# Tuning a minibinder against an OB-fold protein

The starting design is a 71-residue minibinder that sits along a strand of its target, an OB-fold domain-containing protein from Solirubrobacterales. All structures and changes in binding described here are predictions, not measurements.

Target sequence: MEPSPAAVVAEHAAHGRLAFQRDREGRAVWPPRVGGFTWAVSAGRGAVYASTTARPRGEEPYDVSLIDLDEGFRIMSRVVGAPVAIGTRVRAVWQDGLVLFEADPDRSAEVAGPSPR

Starting design: MRTYRRRVRLADGRQVIVFVDDLGQFNISAPPDADLREVLQAAGEAIFGDVPVRVTEDDDGSWTIEPEDDQ

Predicted starting complex, target first:
Amino acid sequence: MEPSPAAVVAEHAAHGRLAFQRDREGRAVWPPRVGGFTWAVSAGRGAVYASTTARPRGEEPYDVSLIDLDEGFRIMSRVVGAPVAIGTRVRAVWQDGLVLFEADPDRSAEVAGPSPR
Amino acid sequence: MRTYRRRVRLADGRQVIVFVDDLGQFNISAPPDADLREVLQAAGEAIFGDVPVRVTEDDDGSWTIEPEDDQ
Repeated sequence: MEPSPAAVVAEHAAHGRLAFQRDREGRAVWPPRVGGFTWAVSAGRGAVYASTTARPRGEEPYDVSLIDLDEGFRIMSRVVGAPVAIGTRVRAVWQDGLVLFEADPDRSAEVAGPSPR
Repeated sequence: MRTYRRRVRLADGRQVIVFVDDLGQFNISAPPDADLREVLQAAGEAIFGDVPVRVTEDDDGSWTIEPEDDQ
């Protein structure tokens, strides 16, 4: 019996892993779905694609940025210490099974990742 | 809400999917070159409880999402 895609993602997140899928050509698939896709684990590195602030009425604003993972998929998450510049290299950090991102201290190769513009 | 999945058609015919994972966190899936304003509109409406939102691009290229009107 195969667990649902959402259950697979949650189980990985509980262990600090960001699961995603690949199609037959190796291209990233997100959101995960049933079908002929294979599971993979992201290295958790990427770049800020869009720096976005949500401003609820009468409440503190909060970050809801879009992150381009190096494996070729984009997710919505929060960047610790936001706002940060578009293109900032980030890495996954985990809090109680939730994926968040922070500026990647191992940026020796790049200040801004190739291309999410 | 344990399950949420909304599919929003972009002007070019492709789709954005807004969903809540098992951890209660909103997330999105969209084509990599999708119009960012449209993507953020879909995400913001879901985040604020399926109400109209205003999506604004700020001078520095960042974005703000807020409820459009006070009901």

In the binder's fifth strand, Trp63 and Ile65 form backbone hydrogen bonds with target Ser51, Thr53 and Arg55. The binder's helix lays Leu36, Leu40 and Phe48 along the target from Tyr49 to Pro56. Its third strand meets target Pro31, Leu66 and Met76, and the preceding loop touches the target's N-terminal helix.

Each mutant is made from the current lead, the best predicted binder so far, and compared with it.

## p.Val20Ile and p.Trp63Phe

Q: What do p.Val20Ile and p.Trp63Phe do to the starting design?

A: They are expected to reduce affinity sharply, and the starting design stays. Phe63 keeps tryptophan's backbone bonds and its contact with target Thr52, while neither residue at binder position 20 steadily touches the target. The contacts do not explain the loss.

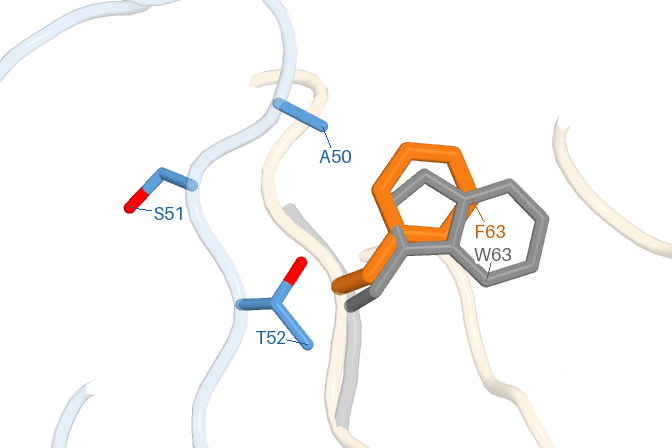
The p.Trp63Phe swap, with the old side chain gray, the new one orange, and target Ala50, Ser51 and Thr52 blue. In every panel, a dashed line is a polar contact in that particular model; a bond that most other predictions lack is treated as absent in the text.

## p.Ser29Asp and p.Trp63Phe

Q: What if p.Trp63Phe comes with p.Ser29Asp instead?

A: This mutant is a better predicted binder and becomes the current lead. Like serine, Asp29 rests against target Pro31, but its negative charge adds a salt bridge to target Arg33. Phe63 again preserves the strand pairing. The bridge is a plausible source of the gain, although neither swap is tested alone.

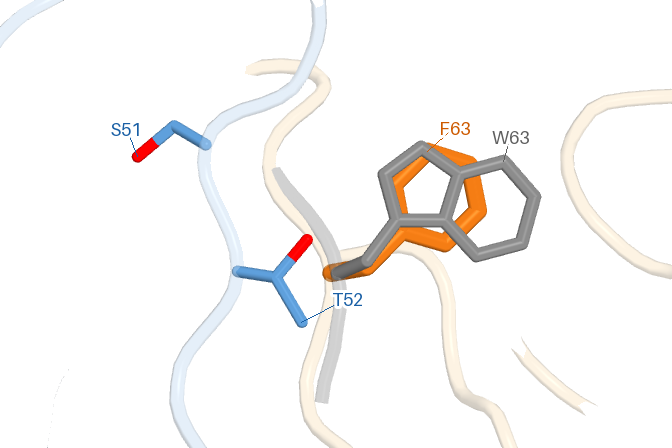
The p.Trp63Phe swap beside target Ser51 and Thr52.

## p.Leu40Ser and p.Ser62His

Q: How does the current lead respond to p.Leu40Ser with p.Ser62His?

A: The pair is predicted to impair binding greatly and is dropped. In the fifth strand, His62 retains serine's contact with target Ser51 and adds a hydrogen bond to it. Binder position 40 only grazes target Thr52 before and after, while binder Asn27 stops packing against target Met76. A small polar residue replacing leucine may loosen the helix's packing.

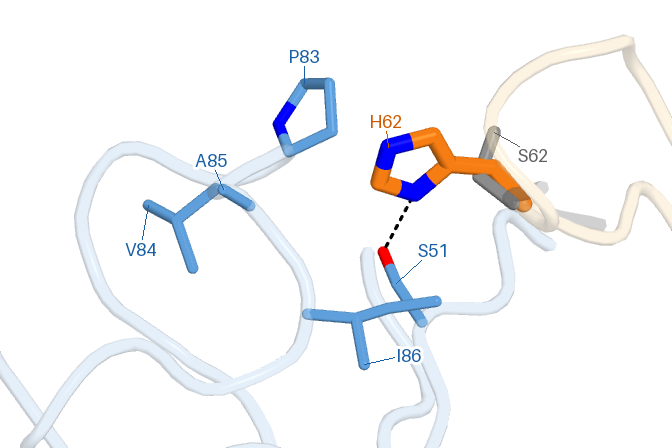
The p.Ser62His swap with target Ser51 and Pro83 through Ile86.

## p.Leu36Asp and p.Pro67Trp

Q: What follows from p.Leu36Asp and p.Pro67Trp?

A: The result is a far poorer predicted binder, so neither swap is kept. Binder Leu36 normally lies against target Tyr49 and Ala50, and binder Pro67 brushes target Arg55 through Arg57. The mutant cannot be placed reliably on the target. Charge at a hydrophobic contact could be responsible, as could tryptophan's bulk in the fifth strand.

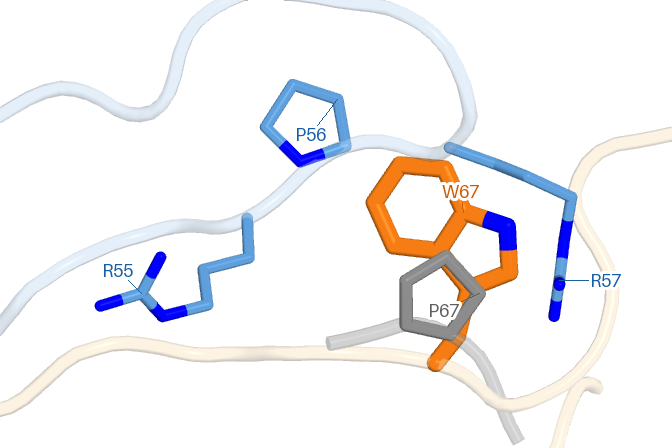
The p.Pro67Trp swap, laid onto the earlier design's pose, near target Arg55, Pro56 and Arg57.

## p.Leu40Phe

Q: What does p.Leu40Phe do by itself?

A: It is expected to enhance affinity and is carried forward. Where leucine hardly reaches target Thr52, Phe40 settles against target Ala50, Thr52 and Leu66. The larger hydrophobic side chain appears to fill a mostly nonpolar space that leucine leaves open.

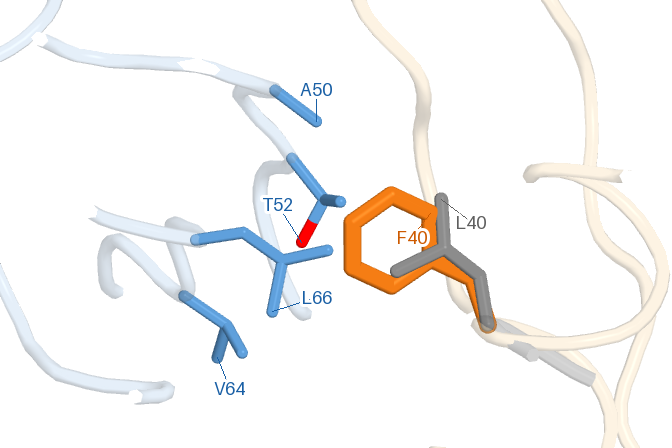
The p.Leu40Phe swap among target Ala50, Thr52, Val64 and Leu66.

## p.Leu36Met and p.Phe63Asp

Q: What happens with p.Leu36Met and p.Phe63Asp?

A: They are predicted to impair binding severely, and both are discarded. In the current lead, Leu36 meets target Tyr49 and Ala50, while Phe63 covers target Thr52 and pairs with the target backbone. No trustworthy pose emerges for the mutant. Aspartate is charged and ill suited to strands, so it may disturb that pairing, but methionine could contribute too.

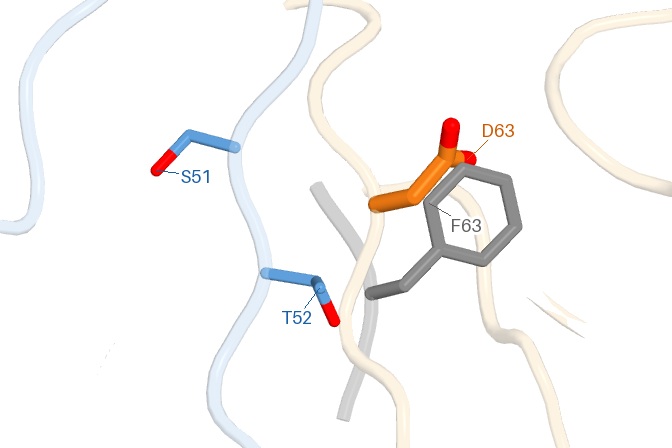
The p.Phe63Asp swap near target Ser51 and Thr52.

## p.Asp29Glu and p.Glu68Ile

Q: How do p.Asp29Glu and p.Glu68Ile fare?

A: Predicted binding is essentially unchanged, and the current lead stays. Glu29 keeps aspartate's contacts with target Pro31 and Arg33, suggesting that either acid serves. Position 68, in the binder's tail, has no lasting target contact in either form. A salt bridge appears between binder Asp69 and target Arg57, without net benefit.

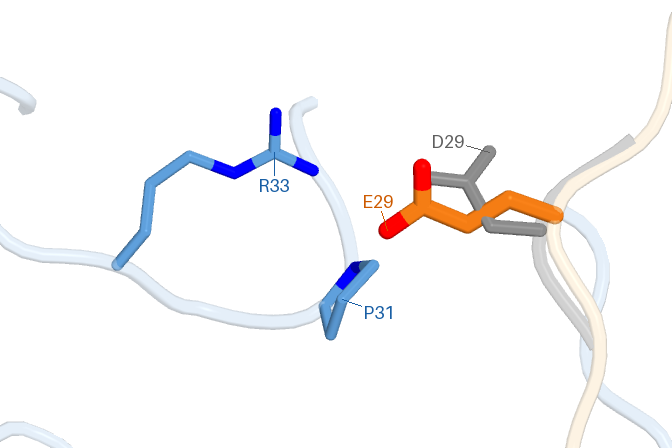
The p.Asp29Glu swap beside target Pro31 and Arg33.

## p.Ile28Trp and p.Phe48Tyr

Q: What is the effect of p.Ile28Trp with p.Phe48Tyr?

A: This is a much poorer predicted binder and is set aside. In the third strand, Trp28 keeps isoleucine's contacts with target Leu66 and Met76, reaches Arg74 and Ile75, and hydrogen-bonds to the Arg74 backbone. Binder Tyr48 still touches target Pro56 but trades packing against Ala54 and Arg55 for a hydrogen bond to the Arg55 backbone. Meanwhile, binder Phe19 leaves target Pro31, and binder Asp22 leaves target Ala6 and Val9. The added bulk may shift the binder, so that local gains cost contacts elsewhere.

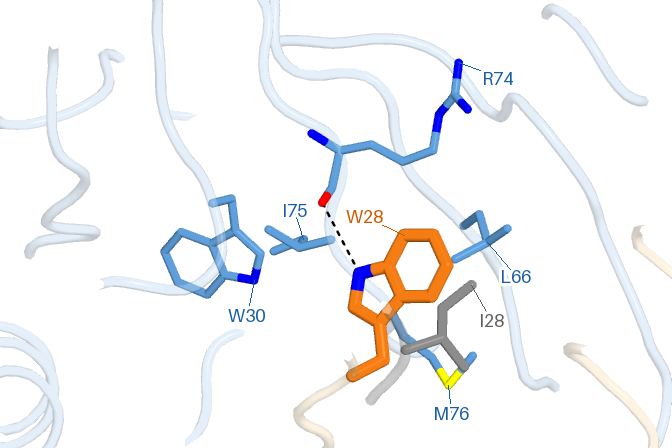
The p.Ile28Trp swap among target Trp30, Leu66, Arg74, Ile75 and Met76.

## p.Phe26Gly

Q: What comes of p.Phe26Gly alone?

A: It is expected to reduce affinity greatly and is not kept. This third-strand position only skims target Met76 with either residue, yet binder Asp22 and Leu23 lose contacts with the target's helix. The ring probably supports the binder's own structure, and flexible glycine may let the neighboring loop drift.

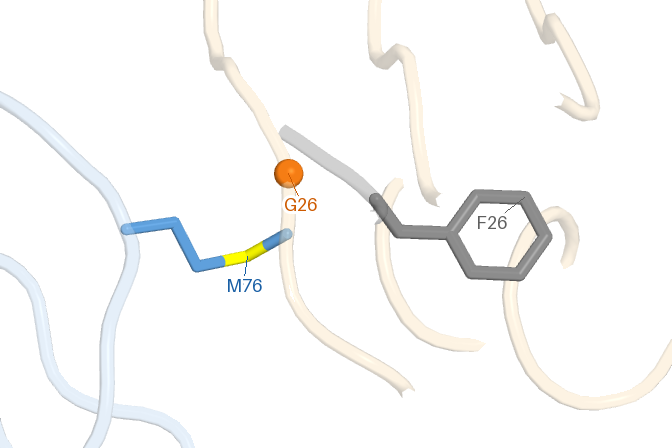
The p.Phe26Gly swap near target Met76.

## p.Phe26Leu and p.Asp70Trp

Q: How do p.Phe26Leu and p.Asp70Trp compare with the current lead?

A: Predicted affinity stays about level, and neither is adopted. Leu26 sits more firmly against target Met76 than phenylalanine does. In the tail, Trp70 gives up aspartate's salt bridge to target Arg57 and finds no steady partner, but binder Asp69 takes over the bridge. Binder Gln25 gains a hydrogen bond to the backbone of target Val99, while binder Asp29 loses its bridge to target Arg33. Gains and losses seem to cancel.

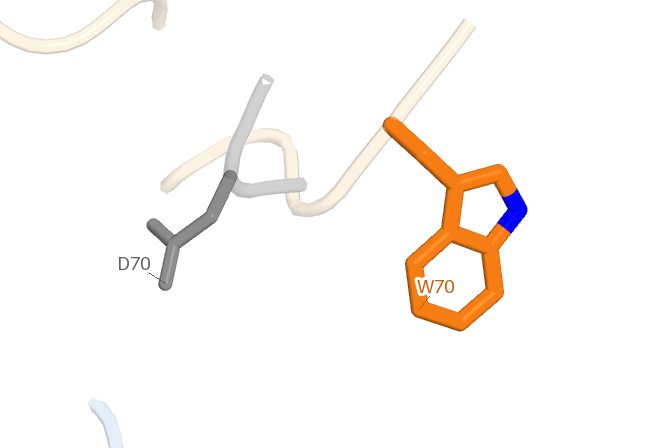
The p.Asp70Trp swap, with the old binder laid onto the new pose and no target residue close enough to draw.

## p.Leu23Pro and p.Asn27Val

Q: What do p.Leu23Pro and p.Asn27Val bring?

A: Together they are predicted to impair binding heavily, so the current lead stands. Leu23, in the binder's loop, nestles against target Val9, Trp94 and Val99, whereas proline meets only Leu98. Binder Asn27 touches target Trp30 and Met76 and hydrogen-bonds to the Met76 backbone. Valine's side chain cannot make that bond and contacts target Pro31 instead. Either loss could matter.

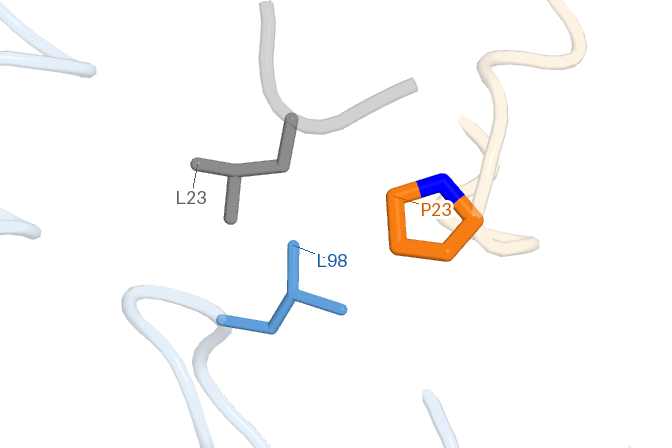
The p.Leu23Pro swap near target Leu98, with the old binder laid onto the new pose.

## p.Asp29Glu and p.Ile65Ser

Q: What if p.Asp29Glu is paired with p.Ile65Ser?

A: The combination is predicted to improve binding and becomes the current lead. Glu29 maintains the contact with target Pro31 and the bridge to Arg33. Binder Ser65 preserves the strand pairing and replaces isoleucine's packing against target Thr52 with hydrogen bonds to it. Binder Phe40 now also reaches target Ser51, and binder Asp69 bridges to target Arg57. A hydroxyl partner plausibly suits threonine's own hydroxyl, though neither swap is isolated.

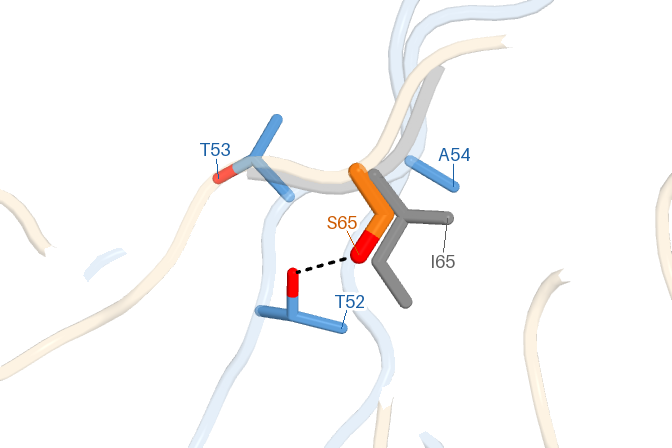
The p.Ile65Ser swap beside target Thr52, Thr53 and Ala54.

## p.Phe40Asn and p.Phe63Met

Q: How does a mutant with p.Phe40Asn and p.Phe63Met perform?

A: It is a far poorer predicted binder and is dropped. Both phenylalanines rest on target Thr52 in the current lead, and Phe40 also covers target Ala50, Ser51 and Leu66. The mutant's placement is too uncertain to give new contacts. A small polar amide and a flexible chain may be unable to reproduce the packing of the two rings.

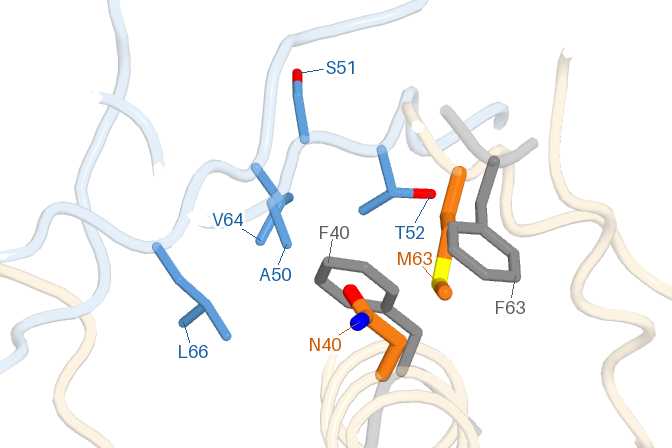
The p.Phe63Met and p.Phe40Asn swaps with target Ala50, Ser51, Thr52, Val64 and Leu66.

## p.Asn27Val and p.Ser65Ile

Q: What results from p.Asn27Val with p.Ser65Ile?

A: These swaps are expected to reduce affinity sharply and are not retained. Val27 again exchanges asparagine's hold on target Trp30 and Met76 for a contact with Pro31. Binder Ile65 keeps the strand pairing but packs against target Thr52 in place of serine's hydrogen bonds. In both Val27 mutants, binder Phe19 and Asp22 lose contacts, hinting that asparagine helps position this side of the binder.

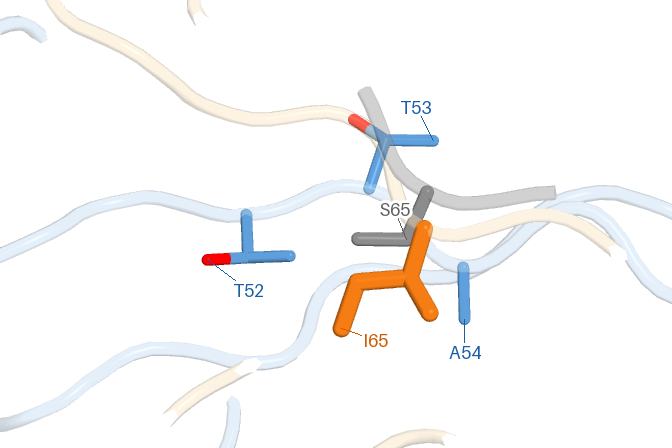
The p.Ser65Ile swap beside target Thr52, Thr53 and Ala54.

## p.Gln25Ala and p.Ile28Leu

Q: What do p.Gln25Ala and p.Ile28Leu do in the third strand?

A: They make a much poorer predicted binder, leaving the current lead in place. Ala25 scarcely reaches target Leu98, on which glutamine rests. Binder Leu28 keeps target Met76 and adds Leu66, but binder Asp22 and Leu23 lose contacts with the target's helix. Even modest changes of shape here may displace the adjoining loop.

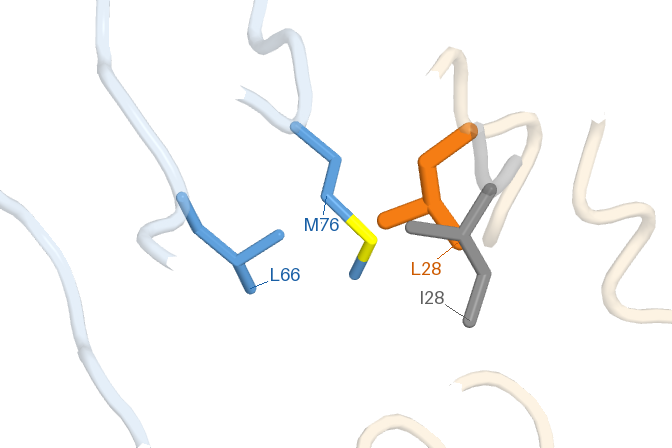
The p.Ile28Leu swap with target Leu66 and Met76.

## p.Glu29Ser and p.Phe40Leu

Q: What happens when p.Glu29Ser and p.Phe40Leu return two positions to their starting residues?

A: The pair is predicted to impair binding greatly and is discarded. No dependable pose is found. Serine cannot form glutamate's salt bridge to target Arg33, and leucine presumably fills less of the space by target Ala50 and Leu66 than phenylalanine does.

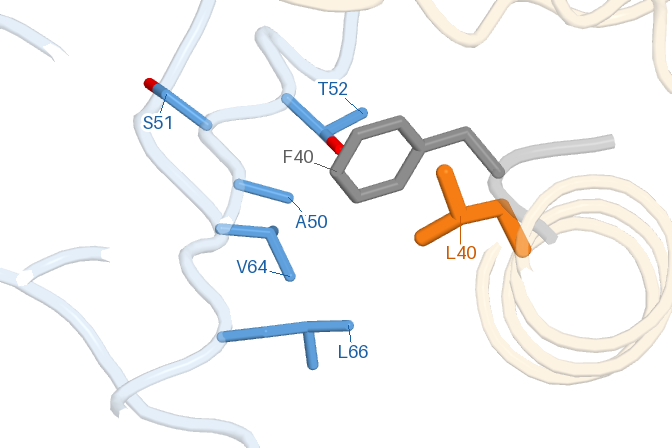
The p.Phe40Leu swap among target Ala50, Ser51, Thr52, Val64 and Leu66.

## p.Phe40Tyr and p.Phe48Val

Q: How do the helix swaps p.Phe40Tyr and p.Phe48Val fare?

A: They are expected to reduce affinity steeply, and neither is kept. The mutant cannot be positioned with confidence. Tyrosine may push a hydroxyl into the largely nonpolar site of binder Phe40, while valine may be too short to replace binder Phe48 against target Ala54, Arg55 and Pro56.

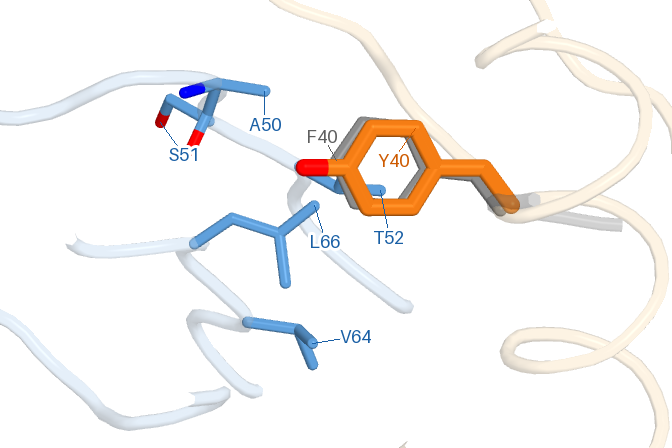
The p.Phe40Tyr swap among target Ala50, Ser51, Thr52, Val64 and Leu66.

## The design with p.Ser29Glu, p.Leu40Phe, p.Trp63Phe and p.Ile65Ser

The best design overall carries these four swaps. It is a far better predicted binder than the start, and its interface is modelled with confidence.

Final design: MRTYRRRVRLADGRQVIVFVDDLGQFNIEAPPDADLREVFQAAGEAIFGDVPVRVTEDDDGSFTSEPEDDQ

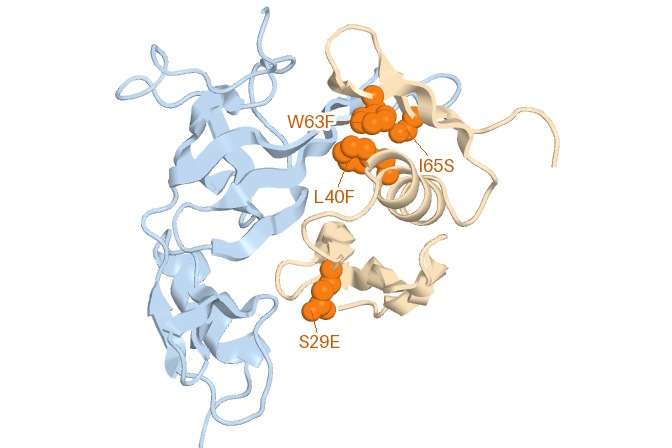
The final complex, with the target pale blue, the binder pale orange, and side chains that differ from the start as orange spheres.

## What this target wants from a binder

The predictions favor a binder strand paired with target Ser51, Thr53 and Arg55, with binder Phe63 covering target Thr52 and binder Ser65 hydrogen-bonding to it. On the binder's helix they favor phenylalanine at 40, the only gain traced to a single swap, flanked by hydrophobic Leu36 and Phe48. They also favor an acid at binder position 29 facing target Arg33, asparagine at 27 for the backbone of target Met76, leucine at 23, and a sizeable hydrophobic residue at 26.

They disfavor glycine at binder position 26. On the weaker evidence of paired swaps, they also argue against polar side chains at 40, aspartate at 36 or 63, valine at 27, replacing Ile28 or Phe48, and changes that pull binder Asp22 and Leu23 away from the target's helix.